Shaping a nanobody for a DUF6985 domain-containing protein

The target was a DUF6985 domain-containing protein from Burkholderiales, and the sequence used may represent a single domain of it. The site examined spanned helices, strands and loops, and it mixed acidic side chains with hydrophobic and small polar ones.

Target sequence: MNKLKDRVLGDLNYDYGWTRPYRCIFLGKAISVNLAISCDEDDEIESSQREAFQRFDEKADLFLAQAEEAIFGYYQDNCQEYRDRFGMEFADELAPIIHSPSQLGAIVLLTEIIIQPSFGENERIVGLLYDCSWEPSLGLAVKFVDECLEEVGVQDIVL

Starting nanobody (VHH): QVQLVESGGGMVQPGGSLRLSCAASGFTVLHWDMSWVRRAPGKGPEWVSYITALSGTTDYADSVKGRFTISRDNAKNTLYLQMNSLKPEDTALYYCARTRMLRGLVRPSIWGQGTQVTVSS

Predicted starting complex, target first:
């Protein structure tokens, strides 16, 4: 298992990309998640990826809070469809009706922050990857491009 | 509060059997895709098996197919891996994981601590 010491990103281990623990605030609580720098082991990490992390990290609480509010809106827009899919047996557990972002903690968990390469396009791409109860296979993601929230959806939007 | 705890590892001779257990707390195993992943000495993670949320569809890596069986006990909120006909190449740290299927790959999101399986004479 290869290791890398990066001046900006810190001490990384290779595991489907360069990874390390990252501490952040999720729904008002301190947690530790996986930080992944998406890169083949033989390729170099892009300067855009280092800058993306730096800019994200400087205002991480802000970006994470924006994501939580965006997820709440996304969930509210789709909750009835999820409930219809699960039916009476599972709807209340897997797609509960909620009334505030603070209730997301029972159904959403941030697990990973991924920094994607731009492949020379100079974009800074940060994905927040979540487990969610209503879509266990495809998960949930919030995509930021150049520090702007671009999309909420399944994790394919970032990966 | 979400936690996975593996147990049941140990030393066995080639051809032996072990049953791994994974006790889950903080969530209901039935509602999530779950998998076993192993890490051999000096190697990266290798997917072993998964079981899907609700329907319980299972699949296995070719290297273990026919020898290993994944299952769950919903009343005990526990995932199992029955390992038969063990070979020295099965020696690894075995992890239970809550996972997702993304672009045809099993992607673990929450891991247990792992339980060591050692197959040697």
């Amino acid at each position: 298992m290869n290791k890398l010491k990066d001046r900006v990103l810190g001490d990384l281990n290779y595991d489907y990309g360069w990874t390390r623990p990252y501490r952040c605030i999720f729904l008002g609580k301190a947690i530790s998640v996986n930080l992944a720098i998406s890169c083949d082991e033989d390729d170099e990490i892009e300067s855009s990826q280092r800058e993306a992390f730096q800019r994200f990290d400087e205002k991480a609480d802000l970006f994470l809070a924006q994501a939580e509010e965006a997820i709440f809106g996304y969930y509210q827009d789709n909750c009835q469809e999820y409930r219809d899919r699960f039916g009476m047996e599972f709807a209340d557990e897997l797609a509960p009706i909620i009334h505030s972002p603070s209730q997301l903690g029972a159904i959403v968990l941030l697990t990973e922050i991924i920094i994607q390469p731009s492949f020379g396009e100079n974009e800074r791409i940060v994905g927040l990857l979540y487990d969610c109860s209503w879509e266990p296979s495809l998960g949930l993601a919030v995509k930021f491009v150049d520090e702007c929230l671009e999309e909420v959806g399944v994790q394919d939007i970032v990966l | 509060q979400v936690q996975l705890v593996e147990s049941g590892g140990g030393m066995v001779q080639p051809g032996g059997s072990l049953r791994l257990s994974c006790a889950a707390s903080g969530f209901t195993v039935l509602h999530w895709d779950m998998s076993w992943v192993r890490r051999a000495p000096g190697k990266g993670p290798e997917w072993v098996s998964y079981i899907t949320a609700l329907s319980g569809t299972t699949d296995y890596a070719d290297s273990v197919k026919g020898r290993f069986t994944i299952s769950r006990d919903n009343a005990k909120n526990t995932l199992y891996l029955q390992m038969n006909s063990l070979k020295p190449e099965d020696t690894a740290l075995y992890y239970c994981a809550r996972t997702r299927m993304l672009r045809g790959l099993v992607r673990p999101s929450i891991w247990g601590q792992g339980t060591q399986v050692t197959v040697s004479s």

Residues are numbered sequentially along each chain, not by an antibody scheme, and CDR1, CDR2 and CDR3 are the nanobody's variable loops. All structures and binding outcomes here came from a structure prediction model, and none was measured in an experiment. Each trial made one or more substitutions in the best design so far and was judged against it.

Trial 1 made the substitution L102I in CDR3 of the starting nanobody, and it was predicted to strengthen binding. The model had been unable to place the starting design reliably, but it now found an arrangement with I102 resting against target L138 and L159. Isoleucine is as large as leucine but branches closer to the backbone, so the gain probably came from its shape or its effect on the loop. L102I was carried forward.

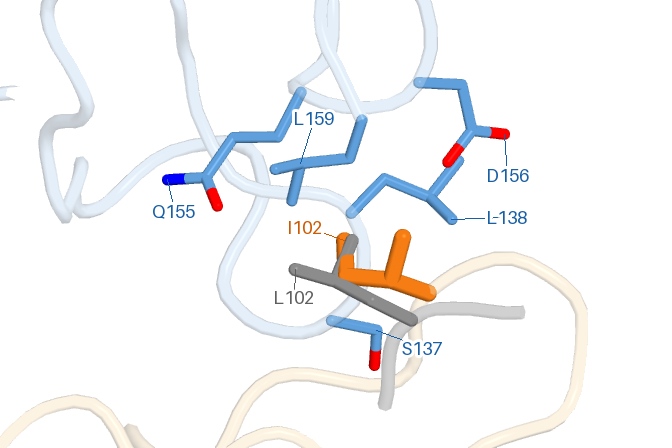
L102I near target L138 and L159, with the old side chain in gray, the new one in orange and target residues in blue. Throughout, dashed lines are the polar contacts of just the one model drawn; the text counts only contacts that most of the models share.

Trial 2 combined H31F and D33H in CDR1, and the pair was predicted to be strongly deleterious. Binder H31 had lain against target E93 and L94 and hydrogen-bonded to E93, while binder D33 had hydrogen-bonded to target S137. The variant had no dependable binding mode. A phenylalanine side chain cannot form such a bond, and histidine lacks the charge and shape of aspartate, so either change could have been responsible.

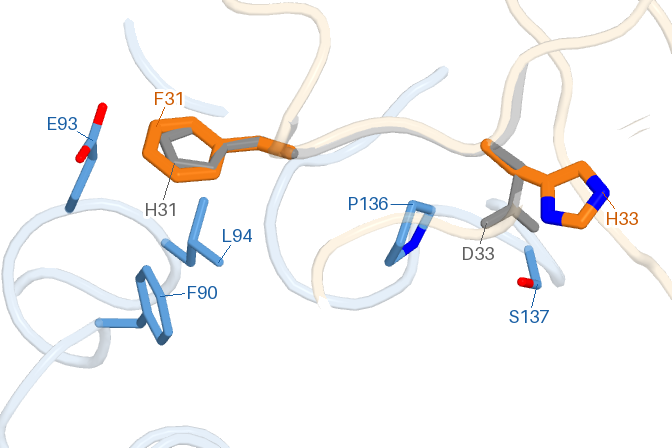
H31F and D33H overlaid on the earlier design's pose, near target E93, L94 and S137.

In trial 3, R100G in CDR3 made the nanobody much less likely to bind, by the model. The arginine had formed a salt bridge with target D131, hydrogen-bonded to Q155 and lain along S137 and G139. With glycine, the model could not settle on a complex. Removing the side chain gave up these interactions and may also have made the loop more flexible.

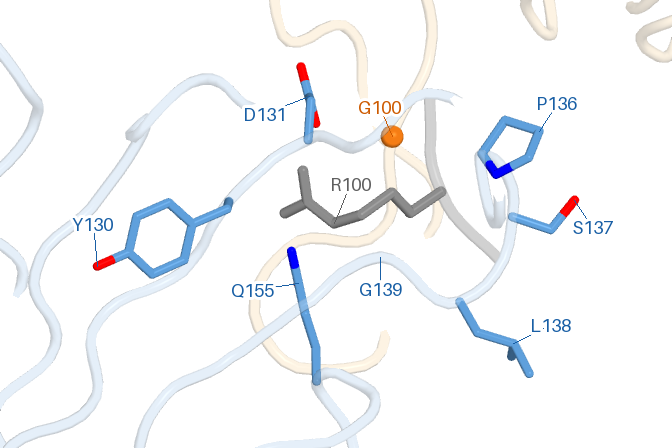
R100G among target D131, S137, G139 and Q155.

Trial 4 introduced S109A in CDR3, which was predicted to destabilize the complex greatly. The serine had hydrogen-bonded to target D131, and the alanine variant could not be positioned with confidence. The two residues differ only by a hydroxyl, which suggested that this small polar group mattered to the interface.

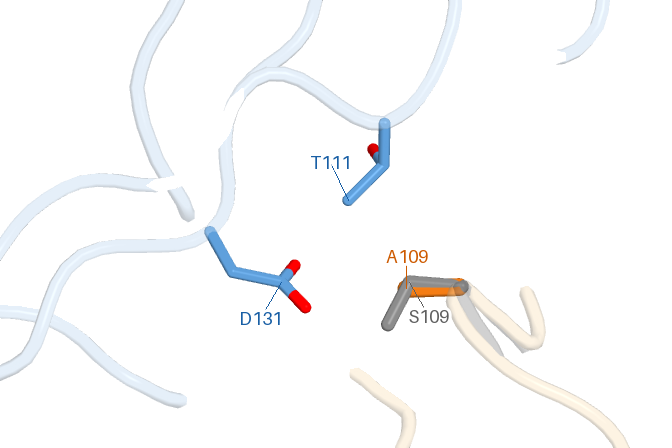
S109A superimposed on the earlier design's pose, beside target T111 and D131.

Trial 5 tested R103K in CDR3, and the change was predicted to be roughly neutral. The arginine had leaned on target D156 and L159 and hydrogen-bonded to the backbone of each. Lysine kept the packing and the bond to L159, so another long, positively charged donor seemed able to do much the same job. The best design so far retained arginine.

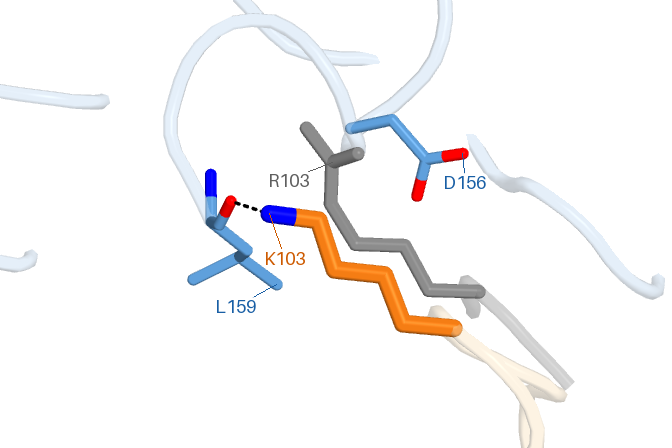
R103K next to target D156 and L159.

Trial 6 paired R100Y with R107Y in CDR3 and was predicted to weaken binding sharply. Binder R100 had formed a salt bridge with target D131, and binder R107 had done so with target E112 while also touching L159. No reliable complex emerged with the tyrosines. Losing positive charge opposite these acids was a plausible cause, as was the bulk of the rings, but the two substitutions could not be separated.

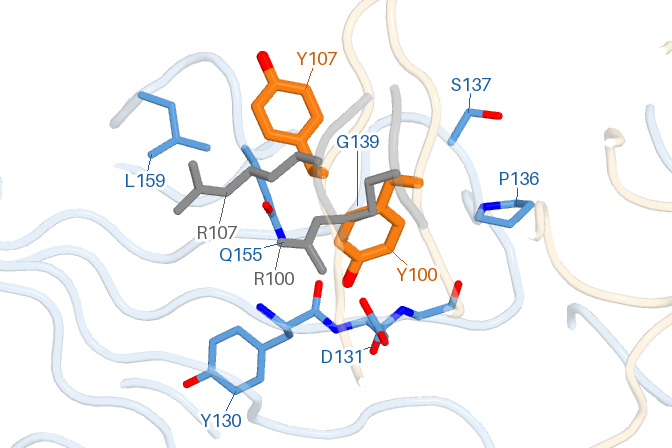
R100Y and R107Y overlaid on the earlier design's pose, with target D131, S137, Q155 and L159.

Trial 7 brought together T28I in CDR1 and R103G in CDR3, giving a variant that the model rated less likely to bind. Binder T28 had only grazed target E93, whereas binder R103 had held the backbone of target D156 and L159. The variant's placement was uncertain. The lost arginine was the more obvious suspect, though this trial alone could not assign the effect.

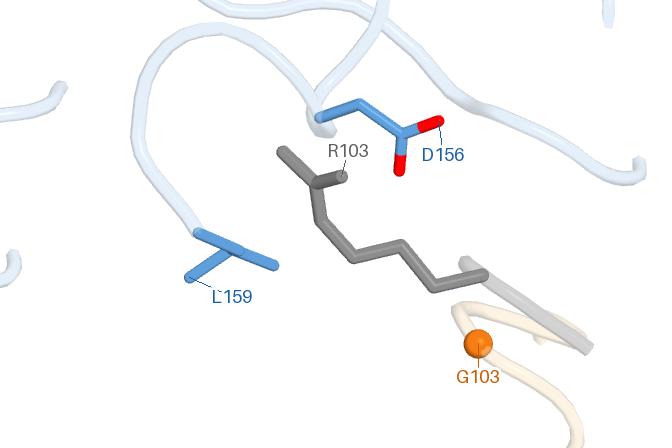
R103G beside target D156 and L159.

In trial 8, the CDR3 substitution R100I was predicted to be highly deleterious. Isoleucine could replace neither the arginine's salt bridge to target D131 nor its hydrogen bond to target Q155, and the model found no convincing fit. Hydrophobic bulk alone apparently did not suit this polar part of the site.

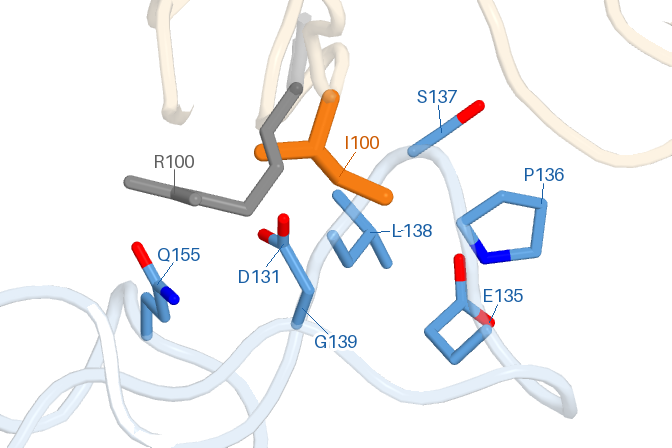
R100I placed on the earlier design's pose, near target D131, S137, G139 and Q155.

Trial 9 tried R103Y in CDR3, and predicted binding weakened greatly. The arginine's grip on target D156 and L159 gave way to a poorly defined complex. Since lysine had been tolerated, the position seemed to favor a flexible, positive side chain, which a rigid, neutral ring could not imitate despite its hydroxyl.

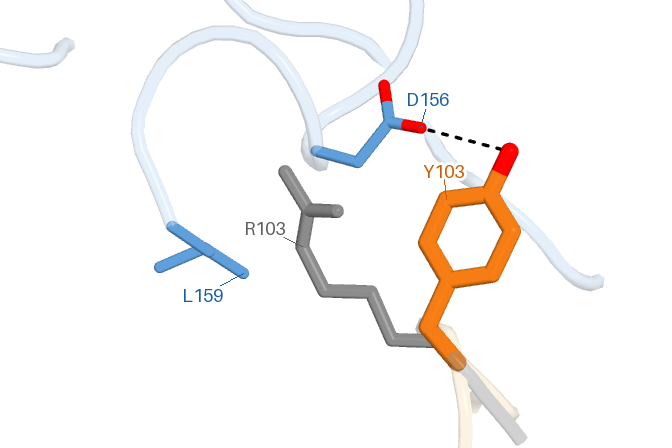
R103Y with target D156 and L159.

Trial 10 joined I102Y and S109A in CDR3, which together were predicted to destabilize the complex severely. Binder I102 had nestled against target L138 and L159, and binder S109 had bonded to target D131, but the variant could not be placed reliably. S109A had already been very damaging alone, so the result said little about tyrosine at position 102.

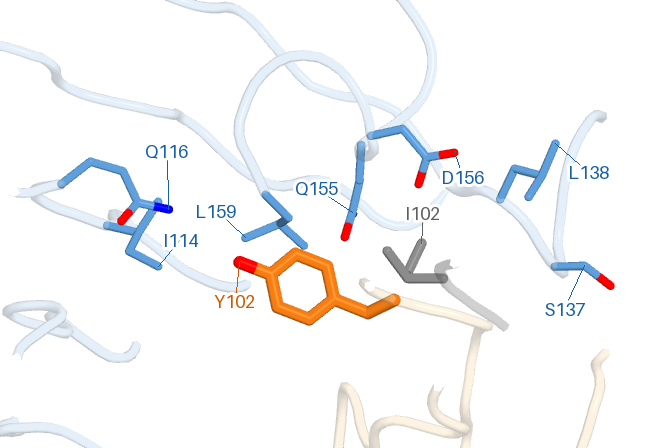
I102Y overlaid on the earlier design's pose, near target I114, L138 and L159.

Trial 11 made L54V in CDR2 and R107L in CDR3. By the model, this nanobody was far less likely to bind. Binder L54 had contacted target F86 and F90, and binder R107 had paired with target E112, whereas the variant had no well-defined orientation. Valine may have been too short to reach the aromatic rings, and leucine could not form a salt bridge, but neither change was tested alone.

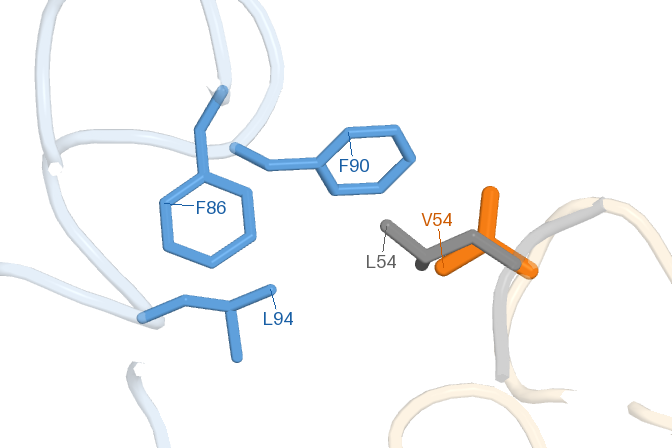
L54V superimposed on the earlier design's pose, facing target F86, F90 and L94.

Trial 12 tested R103G by itself, and it was predicted to weaken binding. Glycine left CDR3 without the side chain that had reached target D156 and L159, and the complex again became uncertain. The setback resembled that of trial 7, so R103G was enough to account for that result without T28I.

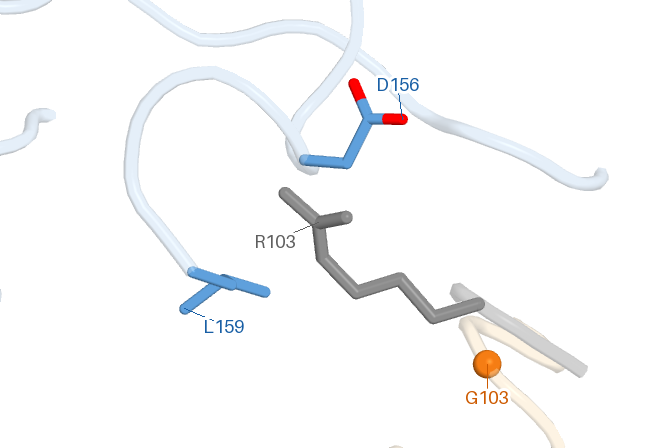
The single substitution R103G near target D156 and L159.

Trial 13 combined T28E in CDR1 with T99S in CDR3, and the pair was predicted to strengthen binding greatly. Both before and after, binder position 28 made only marginal contact with target E93, as position 99 did with target P136. Elsewhere, binder H31 lost its hydrogen bond to target E93, and binder R100 lost its packing against target S137. These contacts did not explain the gain, and neither substitution could be credited alone. Both joined L102I in the best design so far.

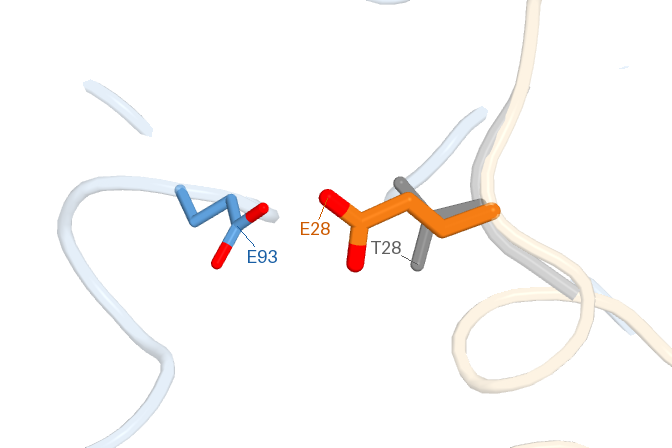
T28E beside target E93.

In trial 14, S109Y in CDR3 was predicted to be strongly deleterious. The serine had sat against target T111 and hydrogen-bonded to D131, whereas tyrosine merely brushed D131. Binder W32 also lost contact with target C132 and S133, and framework residue R39 lost its salt bridge to target D15, although binder R100 and R103 gained contacts. Taken with S109A, this suggested that position 109 needed a hydroxyl on a short side chain.

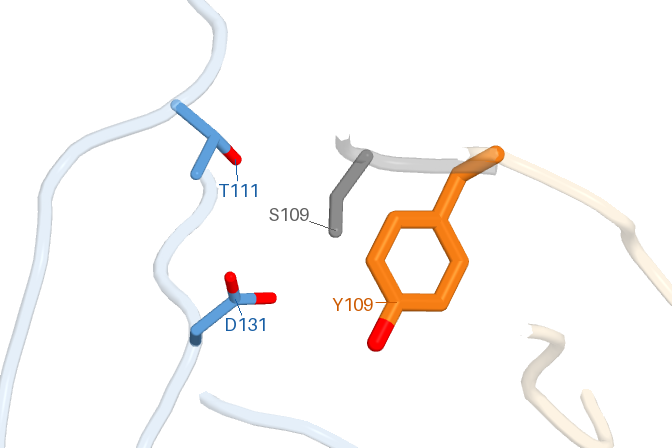
S109Y next to target T111 and D131.

Trial 15 introduced I102M in CDR3, which the model judged much less likely to bind. Isoleucine had fitted against target L138, Q155 and L159, while methionine yielded no trustworthy arrangement. Leucine and methionine are both hydrophobic, yet both fared worse than isoleucine, pointing to a preference for its compact, beta-branched shape.

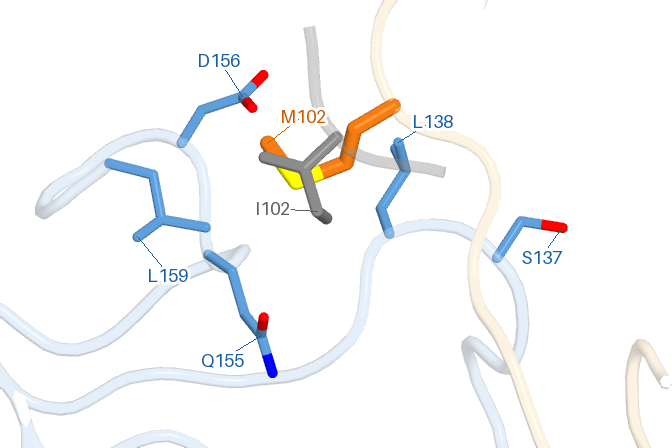
I102M among target L138, Q155 and L159.

Trial 16 made R100H in CDR3, and it was predicted to stabilize the complex substantially. Arginine had formed a salt bridge with target D131 and a hydrogen bond with Q155. Histidine instead hydrogen-bonded to target D131 and packed against D131, S137, G139 and Q155. Its compact ring may have fitted this surface better while still offering the polar partner that glycine and isoleucine lacked. R100H was carried forward.

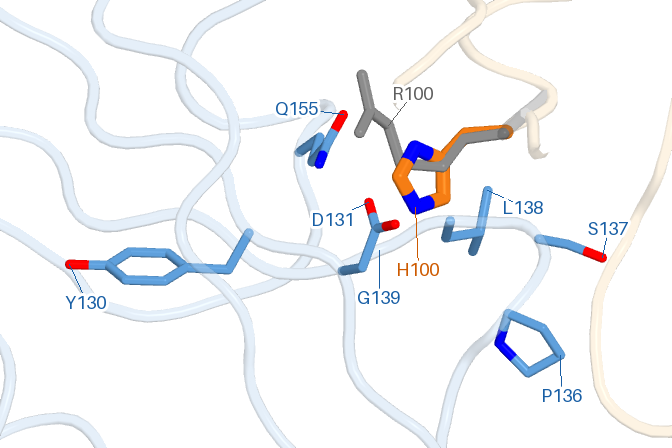
R100H with target D131, S137, G139 and Q155.

Trial 17 changed neighboring CDR1 residues with L30F and H31P, and predicted binding became much weaker. Phenylalanine kept the leucine's contact with target F90 and added E93 and L94, but proline touched only L94, where histidine had also met F90 and E93. In CDR2, A53 lost contact with target P136, and L54 gained target P136 while losing F86. Proline's restricted backbone or the larger ring at position 30 may have disturbed both loops.

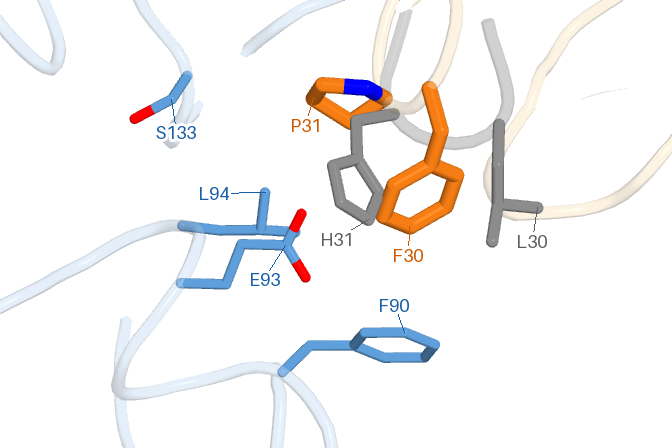
L30F and H31P near target F90, E93 and L94.

Trial 18 paired L54D in CDR2 with R103L in CDR3, a combination predicted to be severely deleterious. Binder L54 had lain against target F86, F90 and L94, and binder R103 had bonded to the backbone of target D156 and L159. The nanobody now adopted a different pose in which neither new residue kept consistent contact with the target. A charge facing a hydrophobic patch and the loss of a hydrogen-bond donor could each have contributed.

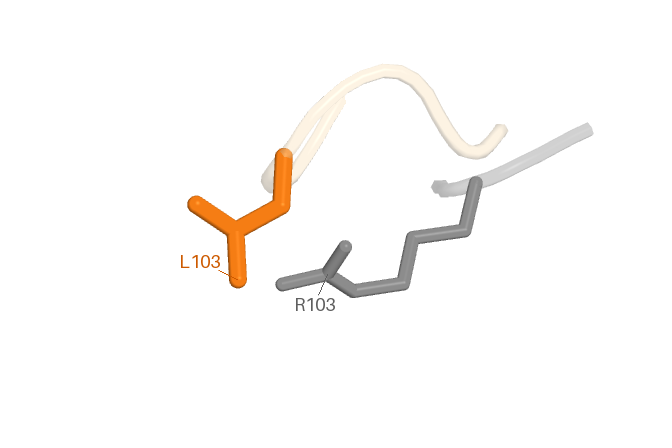
R103L with the old binder overlaid on the new pose and no target residue near enough to be drawn.

The best design overall was the one from trial 16, carrying T28E, T99S, R100H and L102I. By the model, it was far more likely to bind than the starting nanobody, and its interface was predicted with confidence.

Final sequence: QVQLVESGGGMVQPGGSLRLSCAASGFEVLHWDMSWVRRAPGKGPEWVSYITALSGTTDYADSVKGRFTISRDNAKNTLYLQMNSLKPEDTALYYCARSHMIRGLVRPSIWGQGTQVTVSS

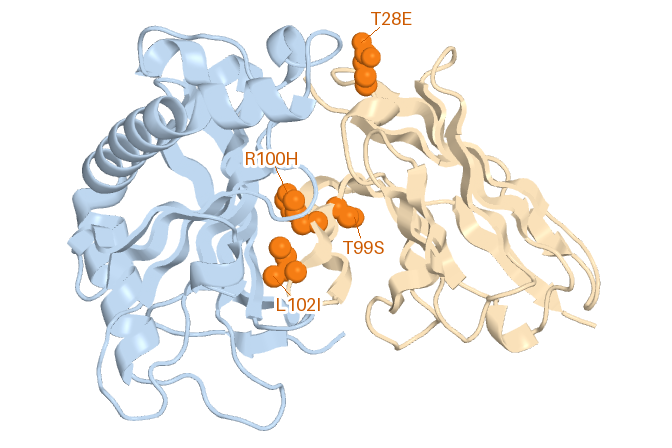
The whole final complex, with the target in pale blue, the binder in pale orange and the side chains that differ from the start as orange spheres.

For this target, the predictions favored an interface built largely by CDR3. Target D131 was its polar center, receiving a salt bridge from binder R98 and hydrogen bonds from binder H100 and S109. Histidine was preferred even over arginine at position 100, and serine suited position 109. Isoleucine at 102 fitted against target L138 and L159, arginine or lysine at 103 reached the target backbone, and binder R107 paired with target E112, although it was never changed alone.

The other loops supplied much of the hydrophobic packing. Binder L30, H31 and L54 covered the patch formed by target F86, F90 and L94, binder W32 lay near target C132 and P136, and binder D33 hydrogen-bonded to target S137. Framework R39 and P45 extended the interface to target D15 and Y16. Binder E28 and S99 were favored as a pair for unclear reasons, even though E28 ended up near the like-charged target E93.

The predictions argued against glycine or isoleucine at binder position 100, leucine or methionine at 102, glycine or tyrosine at 103, and alanine or tyrosine at 109. Paired substitutions also gave reason for caution at 30, 31, 33, 54 and 107. Overall, the model favored well-fitting polar side chains around target D131 and closely matched hydrophobic ones against the target's leucines and phenylalanines.